Scientist: The target is an EthD family reductase from Bacillus sp. EB106-08-02-XG196.

Target sequence: MAKMVIMYEEPTDKEKFDQHYFDVHVPLGRKIPNIIKDSVHRVVDSQNTNLNFYLMTILEFENMEKLQEAFANPKQNK

Starting nanobody, numbered sequentially: QVQLQESGGGLVQPGGSLRLSCAASGTSLGLTDMGWYRQAPGKERELVASILIFGIIDYAESVEGRFTISRDNVKNTLYLQMNSLKPEDTAMYYCRDFFKDSWGQGTQVTVSS

Computed backbone of the complex, before any changes:
Amino acid sequence: MAKMVIMYEEPTDKEKFDQHYFDVHVPLGRKIPNIIKDSVHRVVDSQNTNLNFYLMTILEFENMEKLQEAFANPKQNK
Amino acid sequence: QVQLQESGGGLVQPGGSLRLSCAASGTSLGLTDMGWYRQAPGKERELVASILIFGIIDYAESVEGRFTISRDNVKNTLYLQMNSLKPEDTAMYYCRDFFKDSWGQGTQVTVSS
């Protein structure tokens, strides 16, 4: 079992962030292969850091190989 | 504060190519969803291409196969390679950081004989 955790910093405009995230980001994220489970969590508080986190997403994969397959990059930036 | 600055626009003949650049500061392009929009005179601004935080790419049907979005995380720059340009591609092109809701000032692309 392999998990990917994504932490999003507090946006300038929470309403516009949420609109993009749920209306665009999530539907396009369905193109990511091999996801077994996903969950989205509001961050209530951030301590011992200068960063203000807003949202956390957890993606679960069967194993590291399936995770690496899902994010294969056929072209590198120069 | 996020700042986005487009460049690379210009006048080109039909069938030609251009590469647009969007230099970013105050954000890391690899940690956000980015997109290119265009607005032709008298029309609404439309999404042309997007690249999500994990490299998922989406194109408008009208440009798929001709345009390529990419980014360089070392230079913190977003690119739009535009090939086989048509007069219909004439527009002001903007880059956008979706999470910060930030826009560049735009670069003009004109396709004319």
């Amino acid at each position: 079992m392999a998990k990917m955790v994504i932490m999003y910093e507090e946006p300038t405009d929470k309403e516009k962030f949420d609109q993009h995230y749920f209306d665009v980001h999530v539907p396009l994220g369905r193109k990511i292969p091999n996801i077994i489970k996903d969950s989205v969590h509001r961050v209530v508080d951030s301590q011992n850091t200068n960063l203000n986190f807003y949202l956390m997403t957890i993606l679960e994969f069967e194993n590291m190989e399936k995770l690496q397959e899902a994010f294969a990059n056929p072209k590198q930036n120069k | 504060q996020v700042q986005l600055q487009e460049s690379g626009g210009g006048l080109v003949q039909p069938g030609g190519s251009l590469r647009l650049s969007c230099a970013a500061s105050g954000t890391s392009l690899g940690l956000t969803d980015m997109g290119w929009y265009r607005q032709a005179p008298g029309k609404e601004r439309e999404l042309v291409a997007s690249i999500l935080i994990f490299g998922i790419i989406d194109y408008a049907e009208s440009v798929e196969g001709r345009f390529t979005i990419s980014r360089d995380n070392v230079k913190n720059t977003l690119y739009l390679q535009m090939n086989s340009l048509k007069p219909e591609d004439t527009a002001m092109y903007y880059c956008r950081d979706f999470f910060k809701d930030s826009w560049g000032q735009g670069t003009q692309v004109t396709v004319s004989s």

Every structure and binding outcome here comes from computation rather than measurement.

The first trial makes S50->T and F98->G in the binder. S50 grazes target L28, and F98 rests against target H20. What happens?

Colleague: Predicted binding is stronger, so this becomes the parent sequence. The pose shifts, T50 packs against L28, G98 only brushes H20, and binder D101 loses its salt bridge to target K16. Threonine's extra methyl may suit the leucine, but neither mutation can be credited separately.

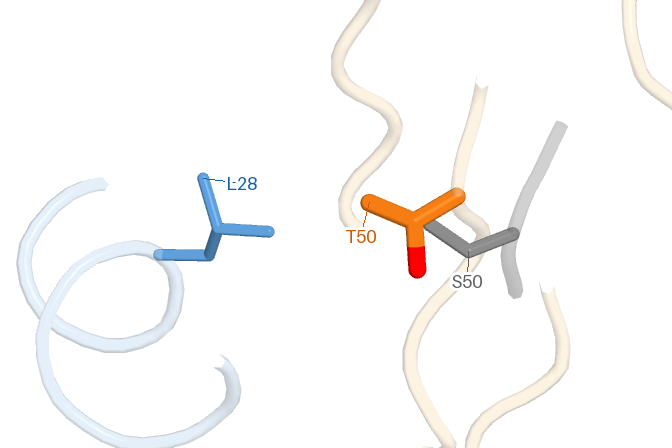
S50->T beside target L28, with the old side chain gray, the new one orange and target residues blue. Dashes in these pictures mark polar contacts in a single prediction; the text counts only contacts that most of the models share.

Scientist: What about G98->D with K100->R? G98 skims target H20, and K100 has no lasting contact.

Colleague: The prediction hardly moves, and the parent sequence stays. D98 leans on H20, while R100 finds no steady partner. Binder T50 loses target L28 and binder F99 loses target Y21, perhaps cancelling any gain.

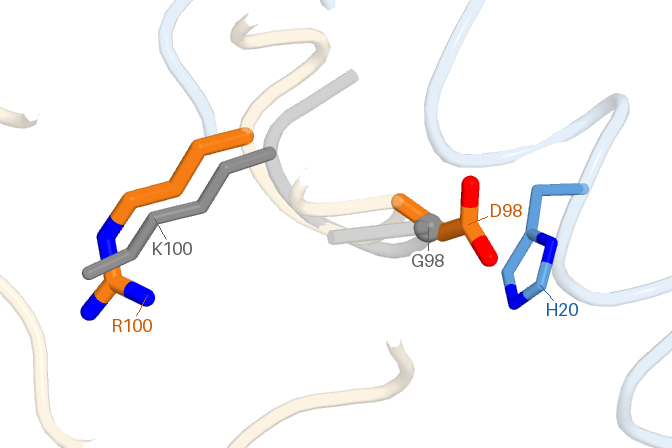
G98->D and K100->R, with target H20.

Scientist: F54, in CDR2, sits against target I6, I32 and F71. How does F54->Y fare?

Colleague: It scores level with the parent sequence and is not kept. Y54 retains those contacts, packs against target H25 and hydrogen-bonds to it. Burying a hydroxyl costs its bonds to water, which may offset the new bond.

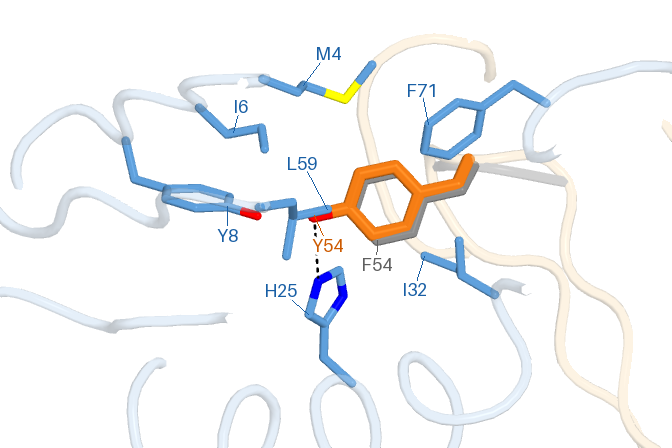
F54->Y among target M4, I6, Y8, H25, I32, L59 and F71.

Scientist: And L52->Y with I57->V? L52 lies against target L28, and I57 just reaches target K31.

Colleague: Predicted binding is far weaker, with no reliable placement of the binder. Tyrosine may be too bulky beside the target helix carrying L28, though the valine could also contribute.

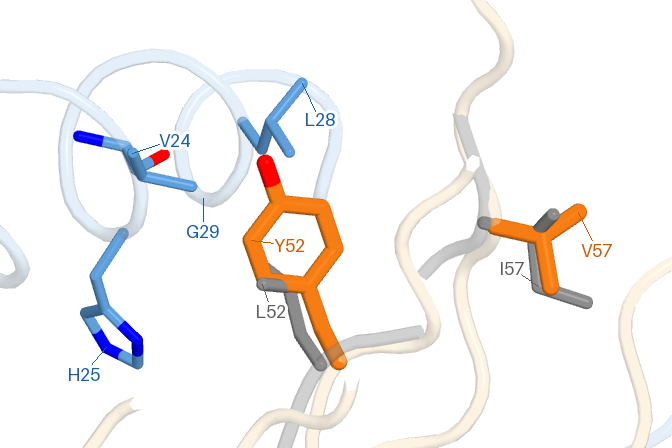
L52->Y and I57->V laid onto the earlier pose, near target V24, H25, L28 and G29.

Scientist: I56 contacts target L28, K31 and I32. What does I56->F do?

Colleague: It is expected to help, and joins the parent sequence. In a shifted pose, F56 gives up L28, keeps K31 and I32, and reaches target F71 and Q76. Binder I53 also gains target Y8, and binder D58 gains K31. The larger ring probably spans the hydrophobic surface between I32 and F71 better.

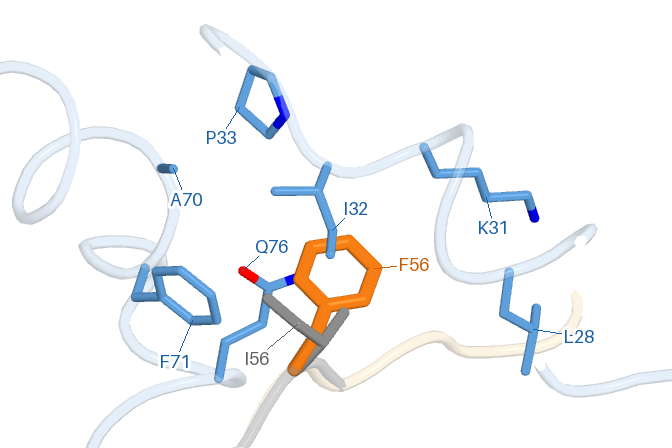
I56->F, with the old binder laid onto the new pose, amid target L28, K31, I32, P33, A70, F71 and Q76.

Scientist: In CDR1, D33 packs against and hydrogen-bonds to target H20 and H25. What comes of D33->N?

Colleague: The variant scores far below the parent sequence and has no dependable pose. Asparagine is about the same size, but lacks the charge and swaps an acceptor oxygen for a donor group. The two histidines therefore seem to need a carboxylate.

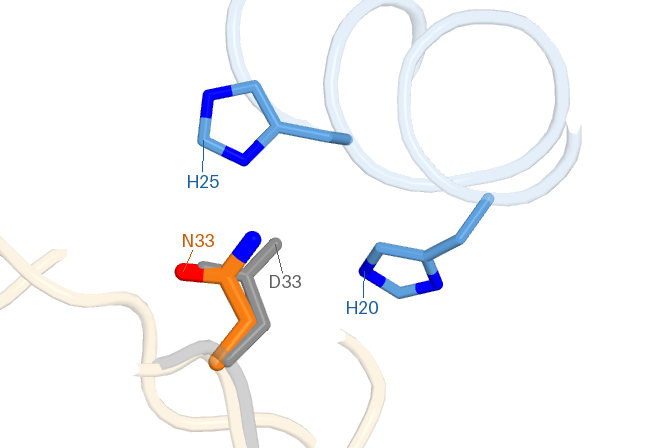
D33->N laid onto the earlier pose, with target H20 and H25.

Scientist: Take G98->Q alone, where the glycine lightly touches target H20.

Colleague: That is expected to hurt. Q98 packs against H20 and binder D101 regains its salt bridge to target K16. However, binder F56 loses target F71, and binder F99 loses target Y21 and H25. Glutamine may unsettle the neighboring ring, although other substitutions here need not cost as much.

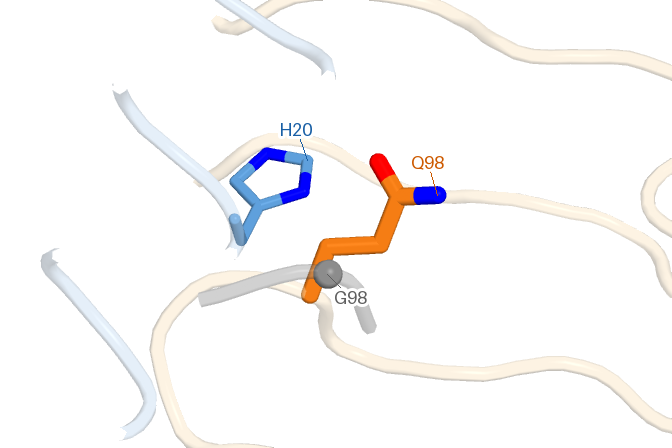
G98->Q next to target H20.

Scientist: Suppose Y59->F comes with G98->L. Y59 rests on target K75, and G98 again skims target H20.

Colleague: Predicted binding is essentially unchanged, so neither is kept. F59 touches K75 and target Q76, and L98 meets H20. Binder I57, D58 and T68 gain contacts along target N73 to Q76, including a D58 salt bridge to K75. Meanwhile, binder D33 and F99 lose packing on target H25, and F99 loses target Y21. Gains and losses apparently balance.

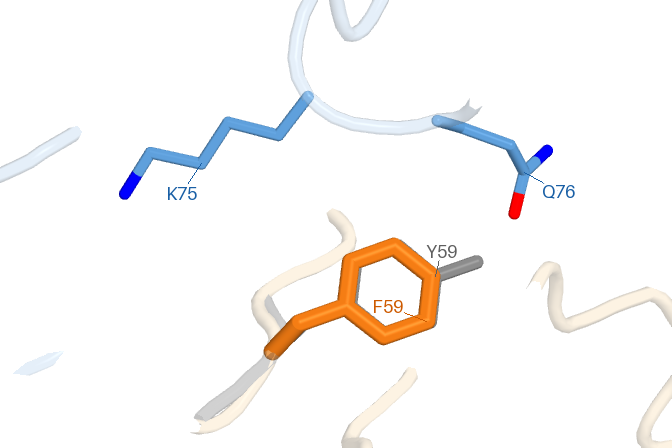
Y59->F beside target K75 and Q76.

Scientist: How about I53->R with G98->Q? I53 contacts target strand residues I6 and Y8, while G98 grazes target H20.

Colleague: This variant is predicted to bind more weakly. R53 keeps I6 and hydrogen-bonds to the backbone of target M7, but leaves Y8. Q98 meets H20, and the D101 salt bridge returns. Binder F56 loses target F71, and binder D58 loses target K31. Since G98->Q is unfavorable alone, arginine cannot clearly be blamed.

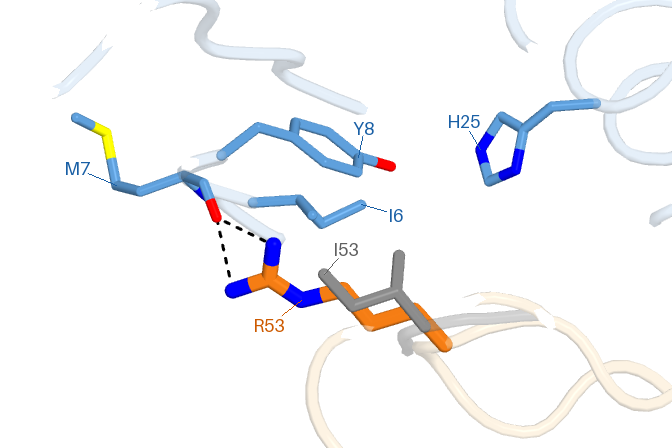
I53->R with target I6, M7, Y8 and H25.

Scientist: Now F54->L and F56->L. F54 touches target M4, I6, H25, I32 and F71, and F56 touches target K31, I32, F71 and Q76.

Colleague: The pair scores below the parent sequence. L54 holds M4, I6 and F71, but L56 contacts only target L28, and binder I53 loses target Y8. Neither leucine reaches I32, suggesting that hydrophobic character is not enough without the rings' size and shape.

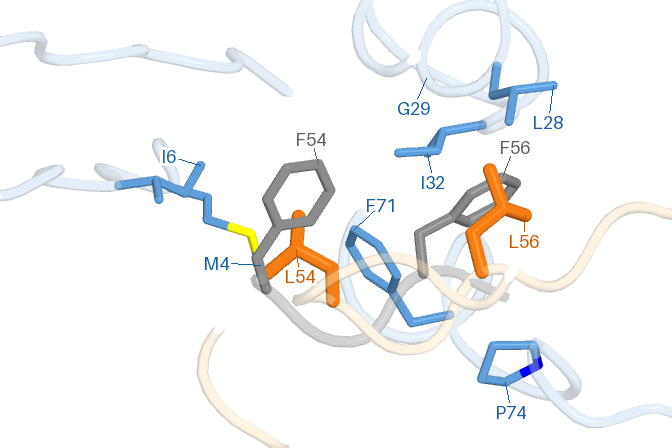
F54->L and F56->L near target M4, I6, L28, G29, I32, F71 and P74.

Scientist: What of F56->N with F99->I? F56 has those same partners, and F99, in CDR3, nestles among target Y8, F17, H20, Y21 and H25.

Colleague: Together they are expected to hurt badly, and no trustworthy pose emerges. Asparagine brings a polar group to a largely hydrophobic patch, and branched isoleucine may fit poorly among aromatic rings. Either could be responsible.

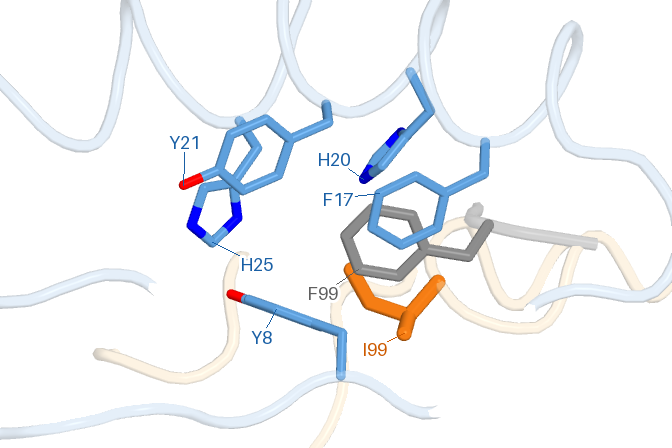
F99->I with target Y8, F17, H20, Y21 and H25.

Scientist: At the same two sites, with the same parent contacts, how do F56->M and F99->H compare?

Colleague: Predicted binding is much weaker than for the parent sequence, and the binder's position is again uncertain. Methionine is hydrophobic but has no flat face, while histidine is a smaller, more polar ring. Both sites plausibly prefer large aromatics, though their effects are not separated.

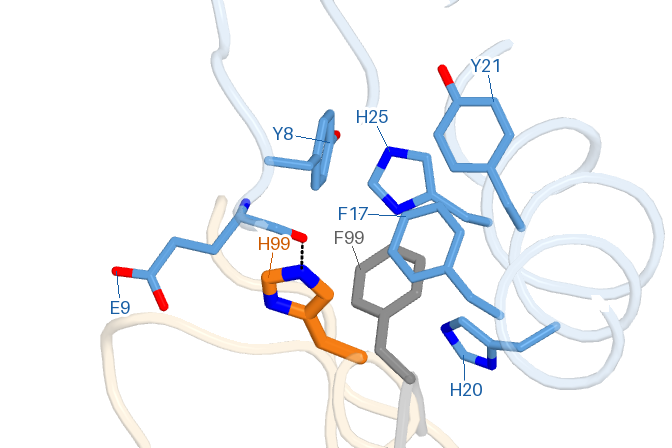
F99->H with target Y8, E9, F17, H20, Y21 and H25.

Scientist: Consider L29->V with F56->I. L29 makes no persistent contact, and F56 spans target K31, I32, F71 and Q76.

Colleague: The design is predicted to bind more weakly. The pose moves, and I56 touches target L28, K31 and I32 without reaching F71 or Q76. Binder T50 loses L28 and binder D58 loses K31. V29 still has no steady partner, so reversing the earlier gain at 56 is the likelier cause.

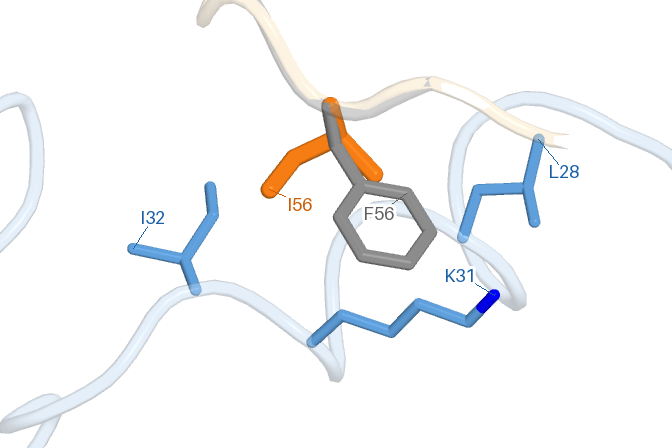
F56->I, with the old binder laid onto the new pose, beside target L28, K31 and I32.

Scientist: And if F56->I is paired with G55->V? Glycine 55 just brushes target F71, one of F56's partners.

Colleague: That scores far below the parent sequence. V55 meets target N73, and I56 keeps only target K31 and I32. Binder I53 loses target Y8, and binder D58 loses K31. The steeper drop suggests an added cost from valine, perhaps because this loop needs glycine's backbone freedom.

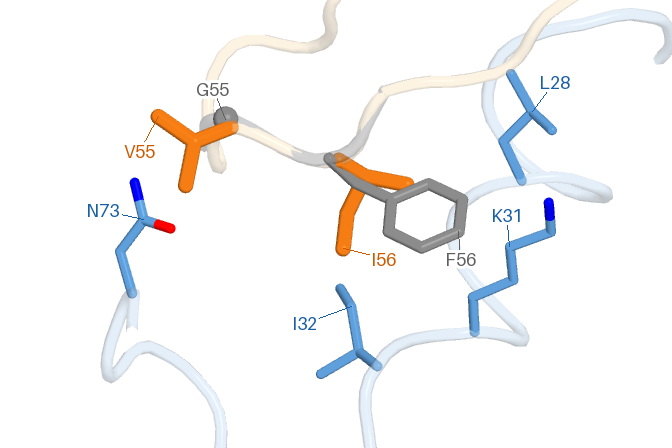
F56->I and G55->V, with the old binder laid onto the new pose, near target L28, K31, I32 and N73.

Scientist: What happens with I57->T and G98->Y? I57 now rests against target Q76, and G98 skims target H20.

Colleague: Predicted binding is far weaker. The pose shifts, T57 has no stable contact, and Y98 packs against H20. Binder D101 regains target K16 but approaches the like-charged target D13. Binder I53, F56 and D58 lose target Y8, F71 and K31, respectively. CDR2 seems to loosen, though either mutation might cause that.

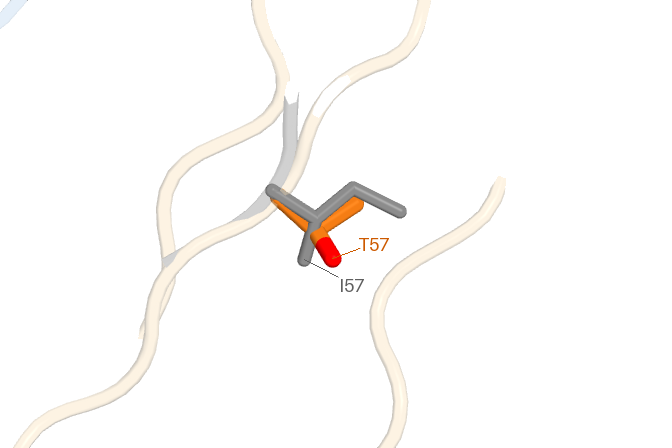
I57->T, with the old binder laid onto the new pose and no target residue near enough to draw.

Scientist: How about D33->T with L52->M? D33 hydrogen-bonds to target H20 and H25, and L52 lies against target H25 and L28.

Colleague: They are expected to hurt severely, leaving no credible pose. As with asparagine, losing the carboxylate could be enough to explain it, so methionine's own effect remains unknown.

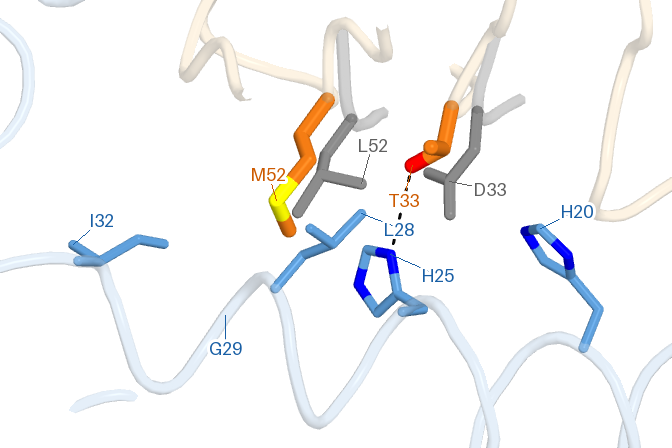
L52->M and D33->T with target H20, H25, L28, G29 and I32.

Scientist: What about G55->I with Y59->P? G55 grazes target F71, and Y59 leans on target K75.

Colleague: This variant scores far below the parent sequence, despite restoring the D101 salt bridge. I55 only brushes target P74, and P59 has no lasting contact. Both residues restrict the backbone, so CDR2 may be strained, which the contacts alone cannot show.

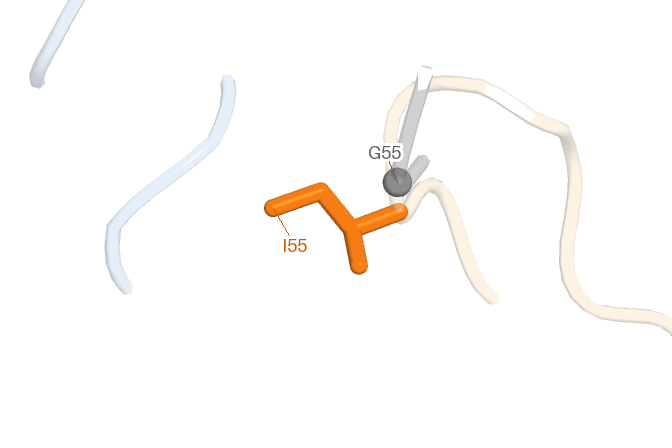
G55->I, with no target residue near enough to draw.

Scientist: Take F54->Y with F56->W. F54 contacts target M4, I6, H25, I32 and F71, and F56 contacts target K31, I32, F71 and Q76.

Colleague: The design is predicted to bind much more tightly and becomes the parent sequence. Y54 keeps those partners, adds target L59 and hydrogen-bonds to H25. W56 trades Q76 for target P33 and hydrogen-bonds to the backbone of target L28. Binder D101 again pairs with target K16. Tryptophan offers a broader ring and an NH donor that phenylalanine lacks. Since F54->Y was neutral beside I56, tryptophan may drive the gain, or the two may cooperate.

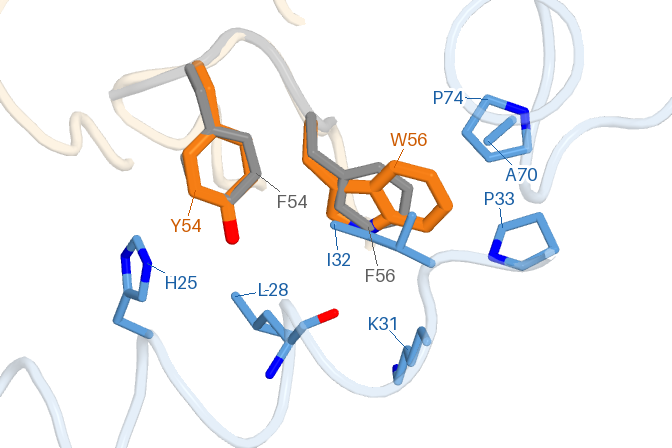
F54->Y and F56->W with target H25, L28, K31, I32, P33, A70 and P74.

Scientist: Which design is best overall?

Colleague: That one, with far stronger predicted binding than the start and a confidently modelled interface. It carries S50->T, F54->Y, I56->W and F98->G.

Its sequence is: QVQLQESGGGLVQPGGSLRLSCAASGTSLGLTDMGWYRQAPGKERELVATILIYGWIDYAESVEGRFTISRDNVKNTLYLQMNSLKPEDTAMYYCRDGFKDSWGQGTQVTVSS

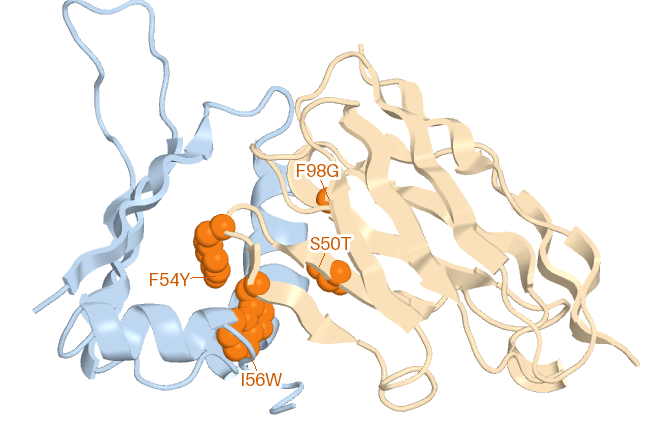
The whole final complex, with the target pale blue, the binder pale orange and side chains that differ from the start as orange spheres.

Scientist: So what does this target want from a binder?

Colleague: The predictions favor aspartate at binder position 33, bonding to target H20 and H25, and large aromatics in CDR2. Tyrosine at 54 covers target M4, I6, I32, L59 and F71, while tryptophan at 56 reaches the target's L28 backbone and the stretch from K31 to P33. Phenylalanine at 99 appears to suit the aromatic cluster around target Y8, F17 and Y21, although it is never changed alone. Binder T50 and L52 support these anchors at target L28, as does binder I53 at target I6 and Y8.

The predictions disfavor removing the carboxylate at 33 or shrinking the rings. More tentatively, they argue against tyrosine at 52, branched residues at 55 and proline at 59. Nothing tried at 98 improves on glycine. Binder D58 and D101 form salt bridges to target K31 and K16, but the D101 bridge also appears in designs predicted to be weaker, so it is not worth gaining at the expense of aromatic packing.